Nanobody substitutions against a Fundidesulfovibrio cytidylyltransferase domain-containing protein

The target sequence: MRSGLLAIVPARGGSKGLPRKNLLDLGGKPLLAHSIAAALATPGIERVVVSTEDEDIARAARQWGAEVPFMRPAELARDESLLGEAVEHALEALAGQGYRPRAYCLLPPSHPFRHLEMMEELAASALEGFATVGTVRRMAPRTYFEPDGARYAPPELEQGPYFRPYGLFAAASLVPASRHFTREISDPAGLVDIDHAEDLLRARRILAANLFDARTGYLGCCW

The starting binder, a 117-residue nanobody: QVQLQESGGGLVQPGGSLRLSCAASGSISDNYVVGWYRQAPGKQREPVAISLDEDYAYYAEPVKGRFTISRDNAQNKVYLQMNSLKPEDTAVYYCWLVSRDSLDYSWGQGTQVTVSS

This is the structural model for those sequences.
Amino acid sequence: MRSGLLAIVPARGGSKGLPRKNLLDLGGKPLLAHSIAAALATPGIERVVVSTEDEDIARAARQWGAEVPFMRPAELARDESLLGEAVEHALEALAGQGYRPRAYCLLPPSHPFRHLEMMEELAASALEGFATVGTVRRMAPRTYFEPDGARYAPPELEQGPYFRPYGLFAAASLVPASRHFTREISDPAGLVDIDHAEDLLRARRILAANLFDARTGYLGCCW
Amino acid sequence: QVQLQESGGGLVQPGGSLRLSCAASGSISDNYVVGWYRQAPGKQREPVAISLDEDYAYYAEPVKGRFTISRDNAQNKVYLQMNSLKPEDTAVYYCWLVSRDSLDYSWGQGTQVTVSS
């Protein structure tokens, strides 16, 4: 039986906080190549596709083992554009070429540290028939105020712990399904999200200190 | 760092066959994703075949049914059997691999394949 899991690496050319970030060096390869390598190494992912409007990013993606079977239209690569629009475009373009996966996963390049044990779990869950598979991170409780300044906290926020979606891995079934799977990301490597120069410096320090293991994740203590 | 060296390229007539070989300087057993790429003159480098494991391989649409990727772990070699060759298969062919243990890449130097009458 075919696996049917497509990996989509969304990598537009523009970024506000770190110009050209998807092409910046991290440990001897461009930032986007970390996501490509993790996807290629993951059992169950049958194709790794980069969605980009940028010719330099497309060239790098191919060099590092991804396919670029279409170019993302420029209007879908603006700061206001939604990742769902890029996914819809990618799926329609691939369907026009005769390919329809059972599920897809999104692997944004801004999360360079995806270890194999985690990726195997998430990819297997995406193929198991869950409607969605995602990652979440813990958030601090929020203090809310009534219009008159009185403290307000809904009961579920007081009881914690609370989680929010975290974009390290997001998958959806393309066949009908209803259950949802999530995994908490709490390790320092998995929580790297590169938006600004200081995030890239932290990622470089993790690699220089050999604190990221490609199979098992973050090797530092006390996290 | 595994080093890769391709061989087996050459000139062949349309309809002919070639077998490309890629020698690795270290073990390429089950902890590697291995593949072949090609770059035609004036074109971008593109994937041709990727062996994800012993039983599963991806092939680019133009080569399906004509090309077969295989590996010999005892000799640390990767092969690309190319049958029913066409002029559009003319390119420099590269092997590469990605380590599952480190996510490190290794690239070959390339071997020329020319299909012409």
């Amino acid at each position: 039986m075919r696996s049917g899991l497509l990996a989509i690496v969304p990598a537009r050319g523009g970024s506000k906080g770190l110009p050209r970030k998807n092409l910046l060096d991290l440990g001897g390869k461009p930032l986007l190549a970390h996501s490509i390598a993790a996807a290629l190494a993951t059992p169950g992912i049958e194709r790794v596709v980069v969605s980009t409007e940028d010719e330099d990013i497309a060239r790098a993606a191919r060099q590092w083992g991804a396919e670029v079977p279409f170019m993302r239209p420029a209007e879908l690569a603006r700061d206001e554009s939604l990742l769902g629009e890029a996914v819809e475009h990618a799926l329609e373009a691939l369907a026009g070429q005769g390919y329809r996966p059972r599920a897809y996963c999104l692997l944004p390049p801004s999360h360079p540290f995806r270890h194999l044990e985690m990726m195997e779990e998430l990819a297997a869950s995406a193929l198991e028939g869950f409607a969605t598979v995602g990652t979440v991170r813990r958030m601090a409780p929020r203090t809310y105020f009534e219009p008159d300044g009185a403290r307000y906290a809904p009961p579920e926020l007081e009881q914690g712990p609370y989680f929010r979606p975290y974009g390290l891995f997001a998958a959806a079934s393309l066949v009908p399904a209803s259950r949802h799977f999530t995994r908490e990301i709490s390790d320092p490597a998995g929580l790297v999200d590169i938006d600004h120069a200081e995030d890239l410096l932290r990622a470089r320090r993790i690699l220089a200190a050999n604190l990221f293991d490609a199979r098992t994740g973050y090797l530092g203590c006390c996290w | 760092q595994v080093q890769l060296q391709e061989s087996g390229g050459g000139l062949v007539q349309p309809g002919g066959s070639l077998r490309l070989s890629c020698a690795a300087s270290g073990s390429i057993s089950d902890n590697y994703v291995v593949g072949w790429y090609r770059q035609a003159p004036g074109k971008q480098r593109e994937p041709v075949a990727i062996s994800l494991d012993e039983d599963y391989a991806y092939y680019a649409e133009p080569v399906k049914g004509r090309f077969t990727i295989s590996r010999d772990n005892a000799q640390n070699k990767v092969y690309l059997q190319m049958n029913s060759l066409k002029p559009e298969d003319t390119a420099v062919y590269y092997c590469w691999l990605v380590s599952r243990d480190s996510l490190d890449y290794s690239w070959g130097q390339g071997t020329q394949v020319t299909v012409s009458s």

Numbering runs sequentially along each chain rather than by an antibody scheme. The site spans the target's helical residues A37, A41 and W64, its charged K29, E46, R47 and E67, and its A214 and R215. Initially, the binder's CDR3 loop lies on the helices, CDR2 meets target E46, R47 and E67, and the framework touches target R62 to G65. All structures and binding outcomes here are computed, not measured. Each trial alters the best design so far, called the parent.

1. Would one expect S102G+Y105D to bind less well than the parent? Yes, far weaker binding is predicted. In the parent's CDR3, S102 only grazes target A214, but Y105 rests against target K29, A37 and W64, hydrogen-bonding to the backbone of the last two. The variant has no reliable pose; a short, charged aspartate may cover that surface poorly.

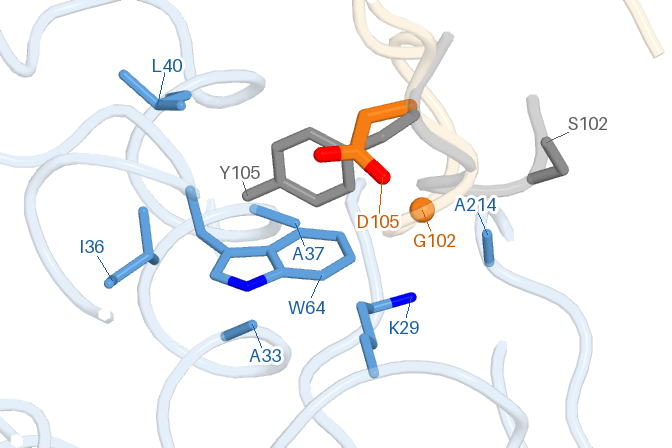
S102G+Y105D on the parent's pose near target K29, A37, W64 and A214, with old side chains gray, new ones orange and target residues blue. These views use one predicted model apiece and draw its polar contacts as dashes; the text follows the consensus of the predictions, so the two can differ.

2. If you try Y56A+Y58R in CDR2, what outcome would you anticipate? Essentially no change in predicted binding, so the parent stays. The tyrosines' contacts with target E46, R47 and E67 disappear, while R58 hydrogen-bonds to the backbone of target L40 and I45. The pose shifts and R100 leaves target A41, but new contacts, including V33 against that alanine, may compensate.

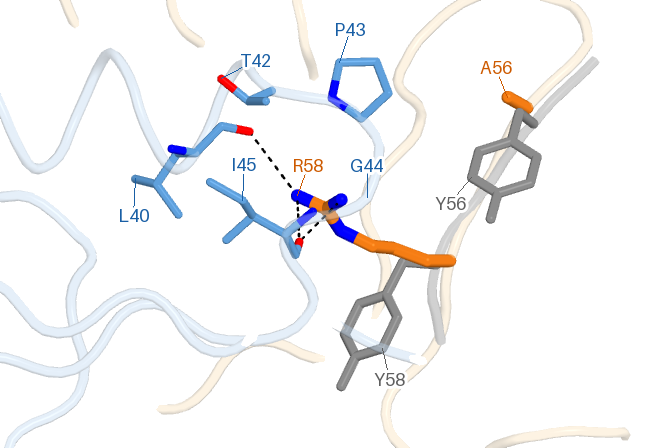
Y56A+Y58R near target L40 and I45, with the parent overlaid on the new pose.

3. If V98D+Y105Q is made, does binding suffer? Yes, predicted binding suffers badly, and no dependable pose emerges. The parent's V98 lightly touches target A37 and L40, so aspartate would plausibly put a charge in nonpolar surroundings just as the binder loses its Y105 ring.

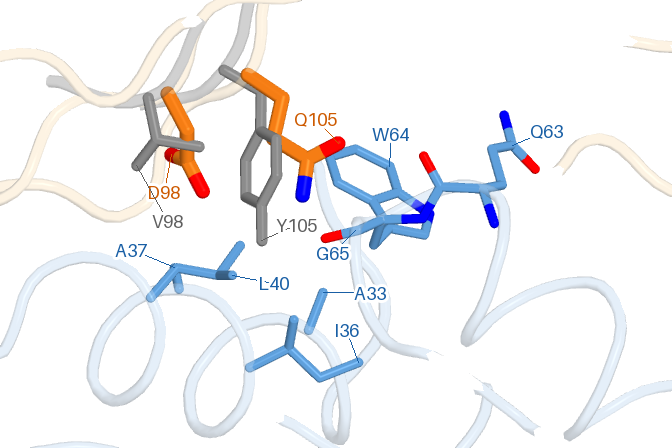
V98D+Y105Q on the parent's pose, beside target A37, L40 and W64.

4. Should you expect L103I+Y105R to leave binding intact? No, expect a large change for the worse. The parent's L103 nestles against target A37, A38 and A214. Isoleucine branches closer to the backbone and arginine adds charge; either might disturb the fit, but no trustworthy pose shows how.

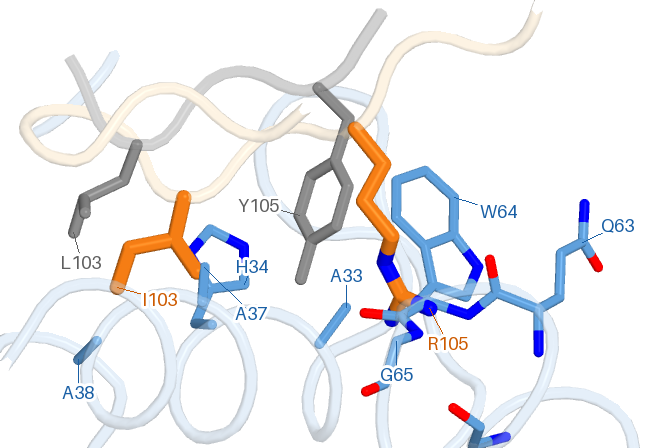
L103I+Y105R on the parent's pose, beside target A37, A38 and W64.

5. Would one expect D101E+Y105K to bind less well? Yes, much weaker binding is predicted, with no settled pose. Glutamate lengthens the side chain that forms a salt bridge with target R215, while lysine replaces a ring with a positive charge near target K29. Either could contribute.

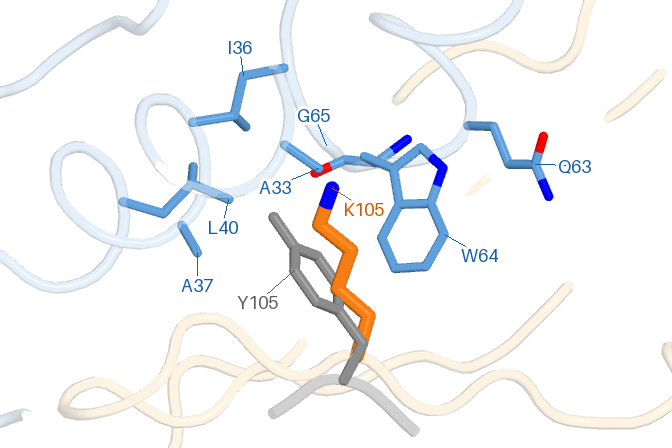
Y105K on the parent's pose, among target A37, L40 and W64.

6. What would you anticipate from Y58D+R100F? A steep decline in predicted binding. The variant cannot be placed reliably, but aspartate may repel target E67, and phenylalanine's side chain cannot hydrogen-bond where R100 meets the backbone of target A41.

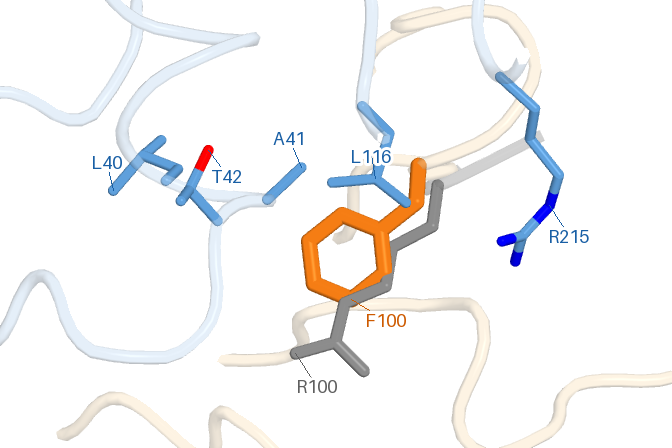
R100F on the parent's pose, near target L40, A41 and R215.

7. Does binding suffer with Y56L+Y105H? Yes, it is predicted to suffer greatly, leaving the pose uncertain. Smaller side chains replace the tyrosines lying against target E46 and W64. Since trial 2 tolerates losing Y56, suspicion falls more on histidine, though it is not tested alone.

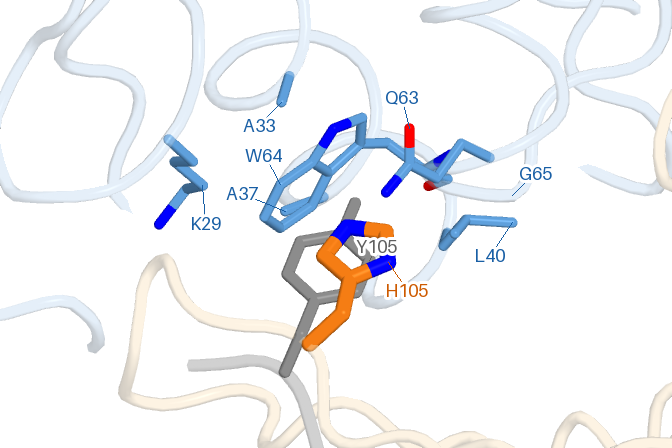
Y105H on the parent's pose, near target K29, A37 and W64.

8. Should you expect L103Q+Y105G to preserve binding or change it? Expect a change, much for the worse, with no convincing pose. Two CDR3 side chains that cover target A37 change together, one turning polar and the other vanishing, which probably strips away too much nonpolar contact.

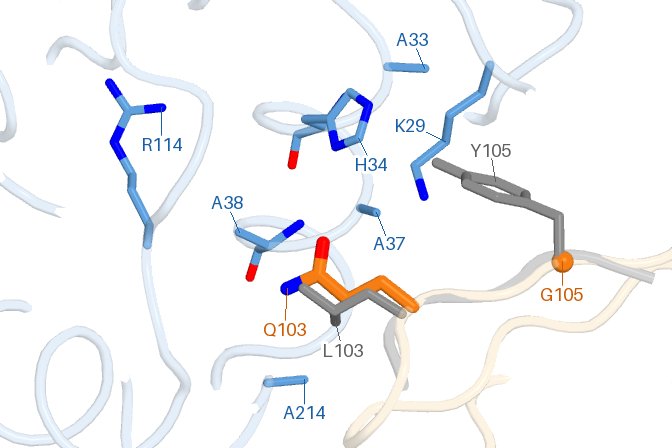
L103Q+Y105G on the parent's pose, near target K29, A37 and A214.

9. Would one expect L52I+D104E to bind less well? No, far better binding is predicted, and this becomes the parent. Where L52 only brushes the target, I52 sits against its L40 and E46, suggesting that the different branching fits better. Neither D104 nor E104 makes steady contact, though the substitutions are not tested separately. Elsewhere, binder R45, Y56 and R100 gain hydrogen bonds, while N31 and L103 lose theirs.

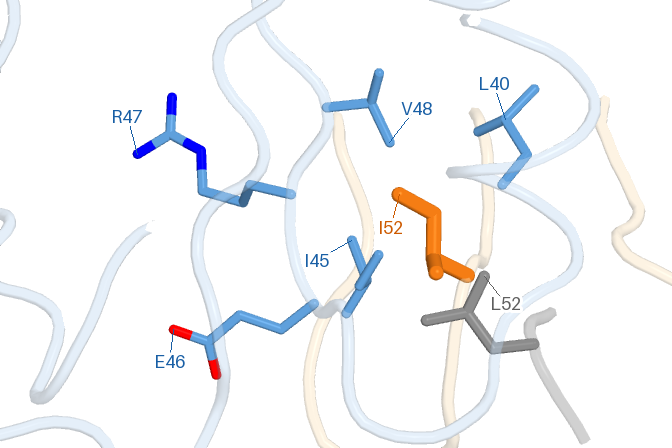
L52I beside target L40, I45 and E46.

10. If you try V98F+Y105Q, what would you anticipate? A predicted improvement, and both substitutions carry forward. F98 presses against target A37, L40 and A41, a patch valine hardly reaches. Q105 keeps contact with target W64 but gives up the tyrosine's other interactions. Y105Q also appears in trial 3, so its acceptability may depend on nonpolar support from F98, or from I52.

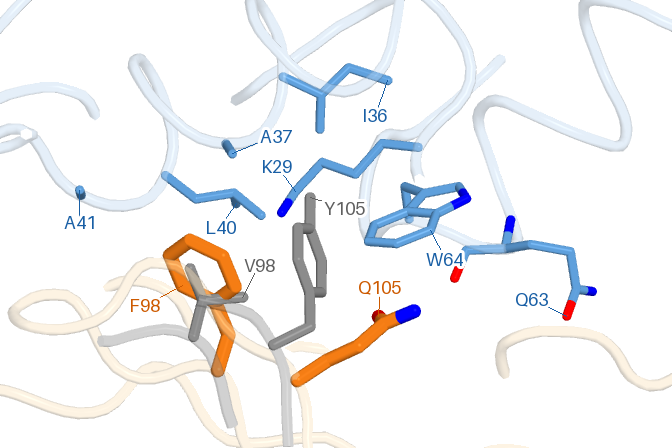
V98F+Y105Q against target A37, L40, A41 and W64.

11. If R100V+Q105I is made, does binding suffer? Yes, modelled binding weakens, and the pose changes. R100 gives up a hydrogen bond to the backbone of target L40 and contact with target A41; valine merely skims target R205 and A208. I105 finds no steady partner. The polar side chains may help position CDR3.

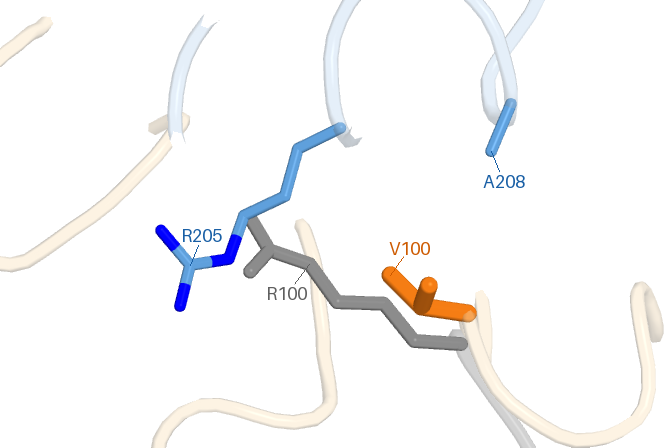
R100V near target R205 and A208, with the parent overlaid on the new pose.

12. Should you expect Y56R+R100F to leave binding intact? No, a large loss is predicted, without a reliable pose. The parent's Y56 now lies against and hydrogen-bonds to target R47, which could repel an arginine. Replacing R100 may again cost a bond to the target's backbone.

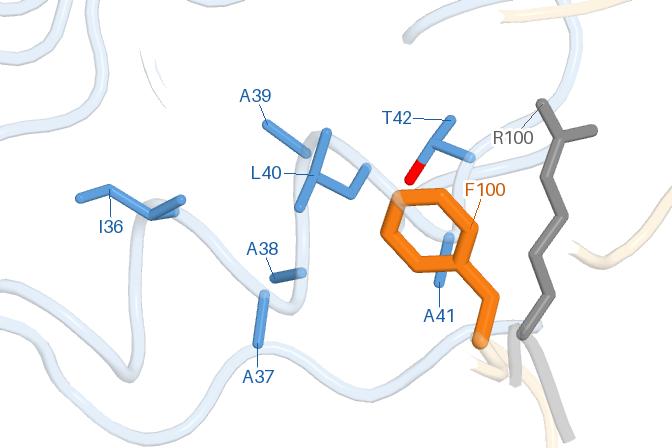
R100F on the parent's pose, beside target A37, L40 and A41.

13. Is I52V+F98L expected to bind less well than the parent? No, comparable binding is predicted, and the parent stays. V52 keeps target E46 but loses target L40 and R47; L98 keeps target A37 and L40 but loses target A41. Both remain nonpolar, and gains elsewhere, including V33 against target L40, may offset their smaller size.

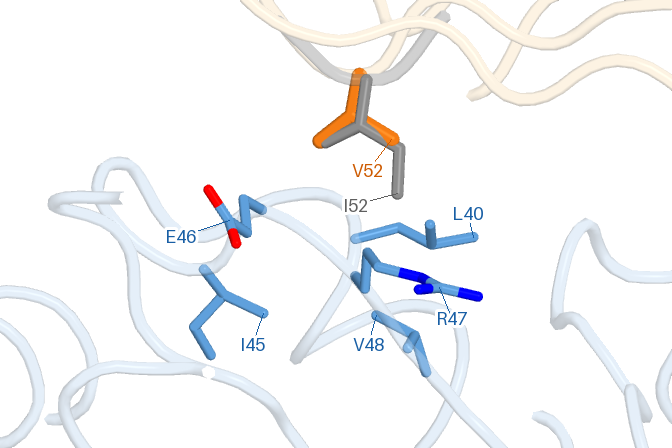
I52V beside target L40, E46 and R47.

14. What outcome would you anticipate for D53N+D55R? Essentially no predicted change, so the pair is not kept. N53 removes a negative charge close to target E46, but R55 loses the backbone hydrogen bond between D55 and target R2, and I52 slips off target R47. Benefit and cost may cancel.

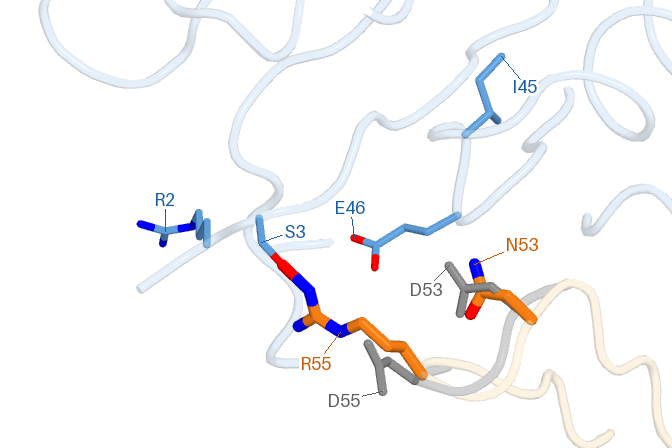
D53N+D55R near target R2, I45 and E46.

15. Does binding suffer with L103I+E104F? Yes, computed binding falls sharply. Yet I103 still touches target A214, and position 104 loses only a glancing contact with target K29. These contacts do not explain so large a drop.

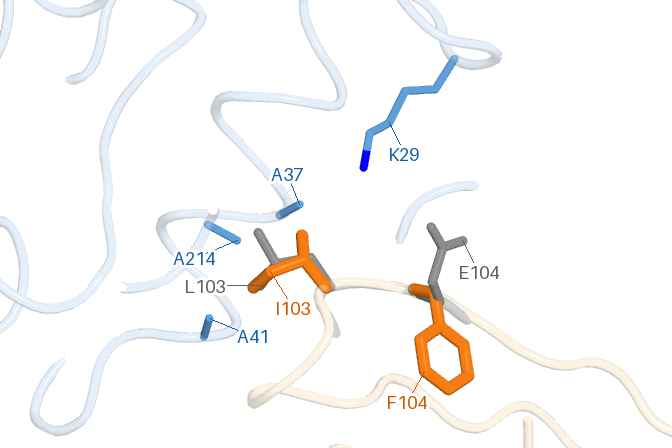
L103I+E104F near target K29, A37 and A214.

16. Should you expect D53N+E104D to leave binding intact, or change it? Expect a change for the better; this becomes the parent. N53 again removes the like charge beside target E46, now with D55 retained. The shorter, restored D104 forms a salt bridge with target K29, and Q105 gains a hydrogen bond to the backbone of target Q63, although I52 loses target R47. Better charge matching at either position may be responsible.

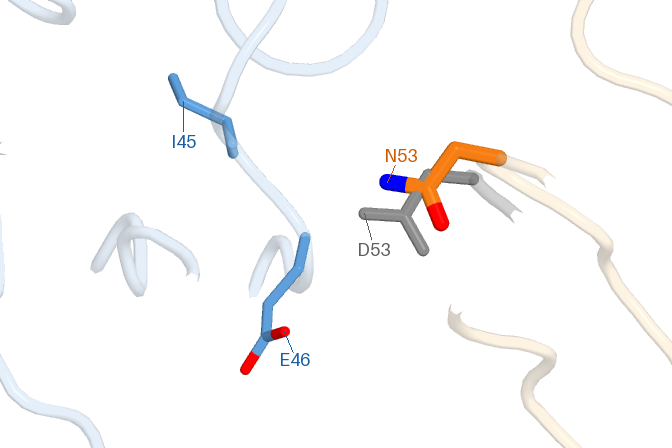
D53N beside target I45 and E46.

The best design comes from trial 16 and carries L52I+D53N+V98F+Y105Q relative to the start. It has a confidently modelled interface and is predicted to bind far better than the starting binder.

Its sequence: QVQLQESGGGLVQPGGSLRLSCAASGSISDNYVVGWYRQAPGKQREPVAISINEDYAYYAEPVKGRFTISRDNAQNKVYLQMNSLKPEDTAVYYCWLFSRDSLDQSWGQGTQVTVSS

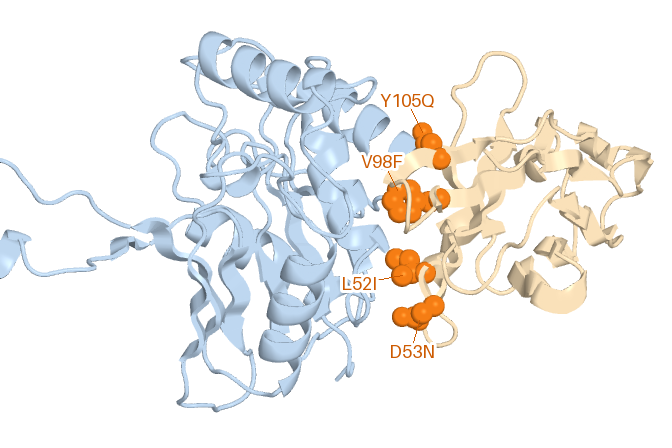
The final complex, with the target pale blue, the binder pale orange and side chains that differ from the start as orange spheres.

The predictions favor nonpolar cover for target A37, L40 and A41: isoleucine at binder position 52, phenylalanine at 98 and leucine at 103, with valine at 52 and leucine at 98 tolerated together. Around this core, they favor R100 and Q105 bonding to the target's backbone, D104 pairing with target K29, and neutral N53 beside target E46. Binder D55 reaches target R2, while Y56 and Y58 meet target E46, R47 and E67, although the tyrosines are replaceable in the starting design. Framework Y37, Q44, R45 and P47 add contacts along target R59 to G65.

Because substitutions come in pairs, the cautions are inferences. The predictions disfavor aspartate at binder position 98, nonpolar replacements for R100, changes to L103, and removing Y105 without nonpolar support such as F98 and I52.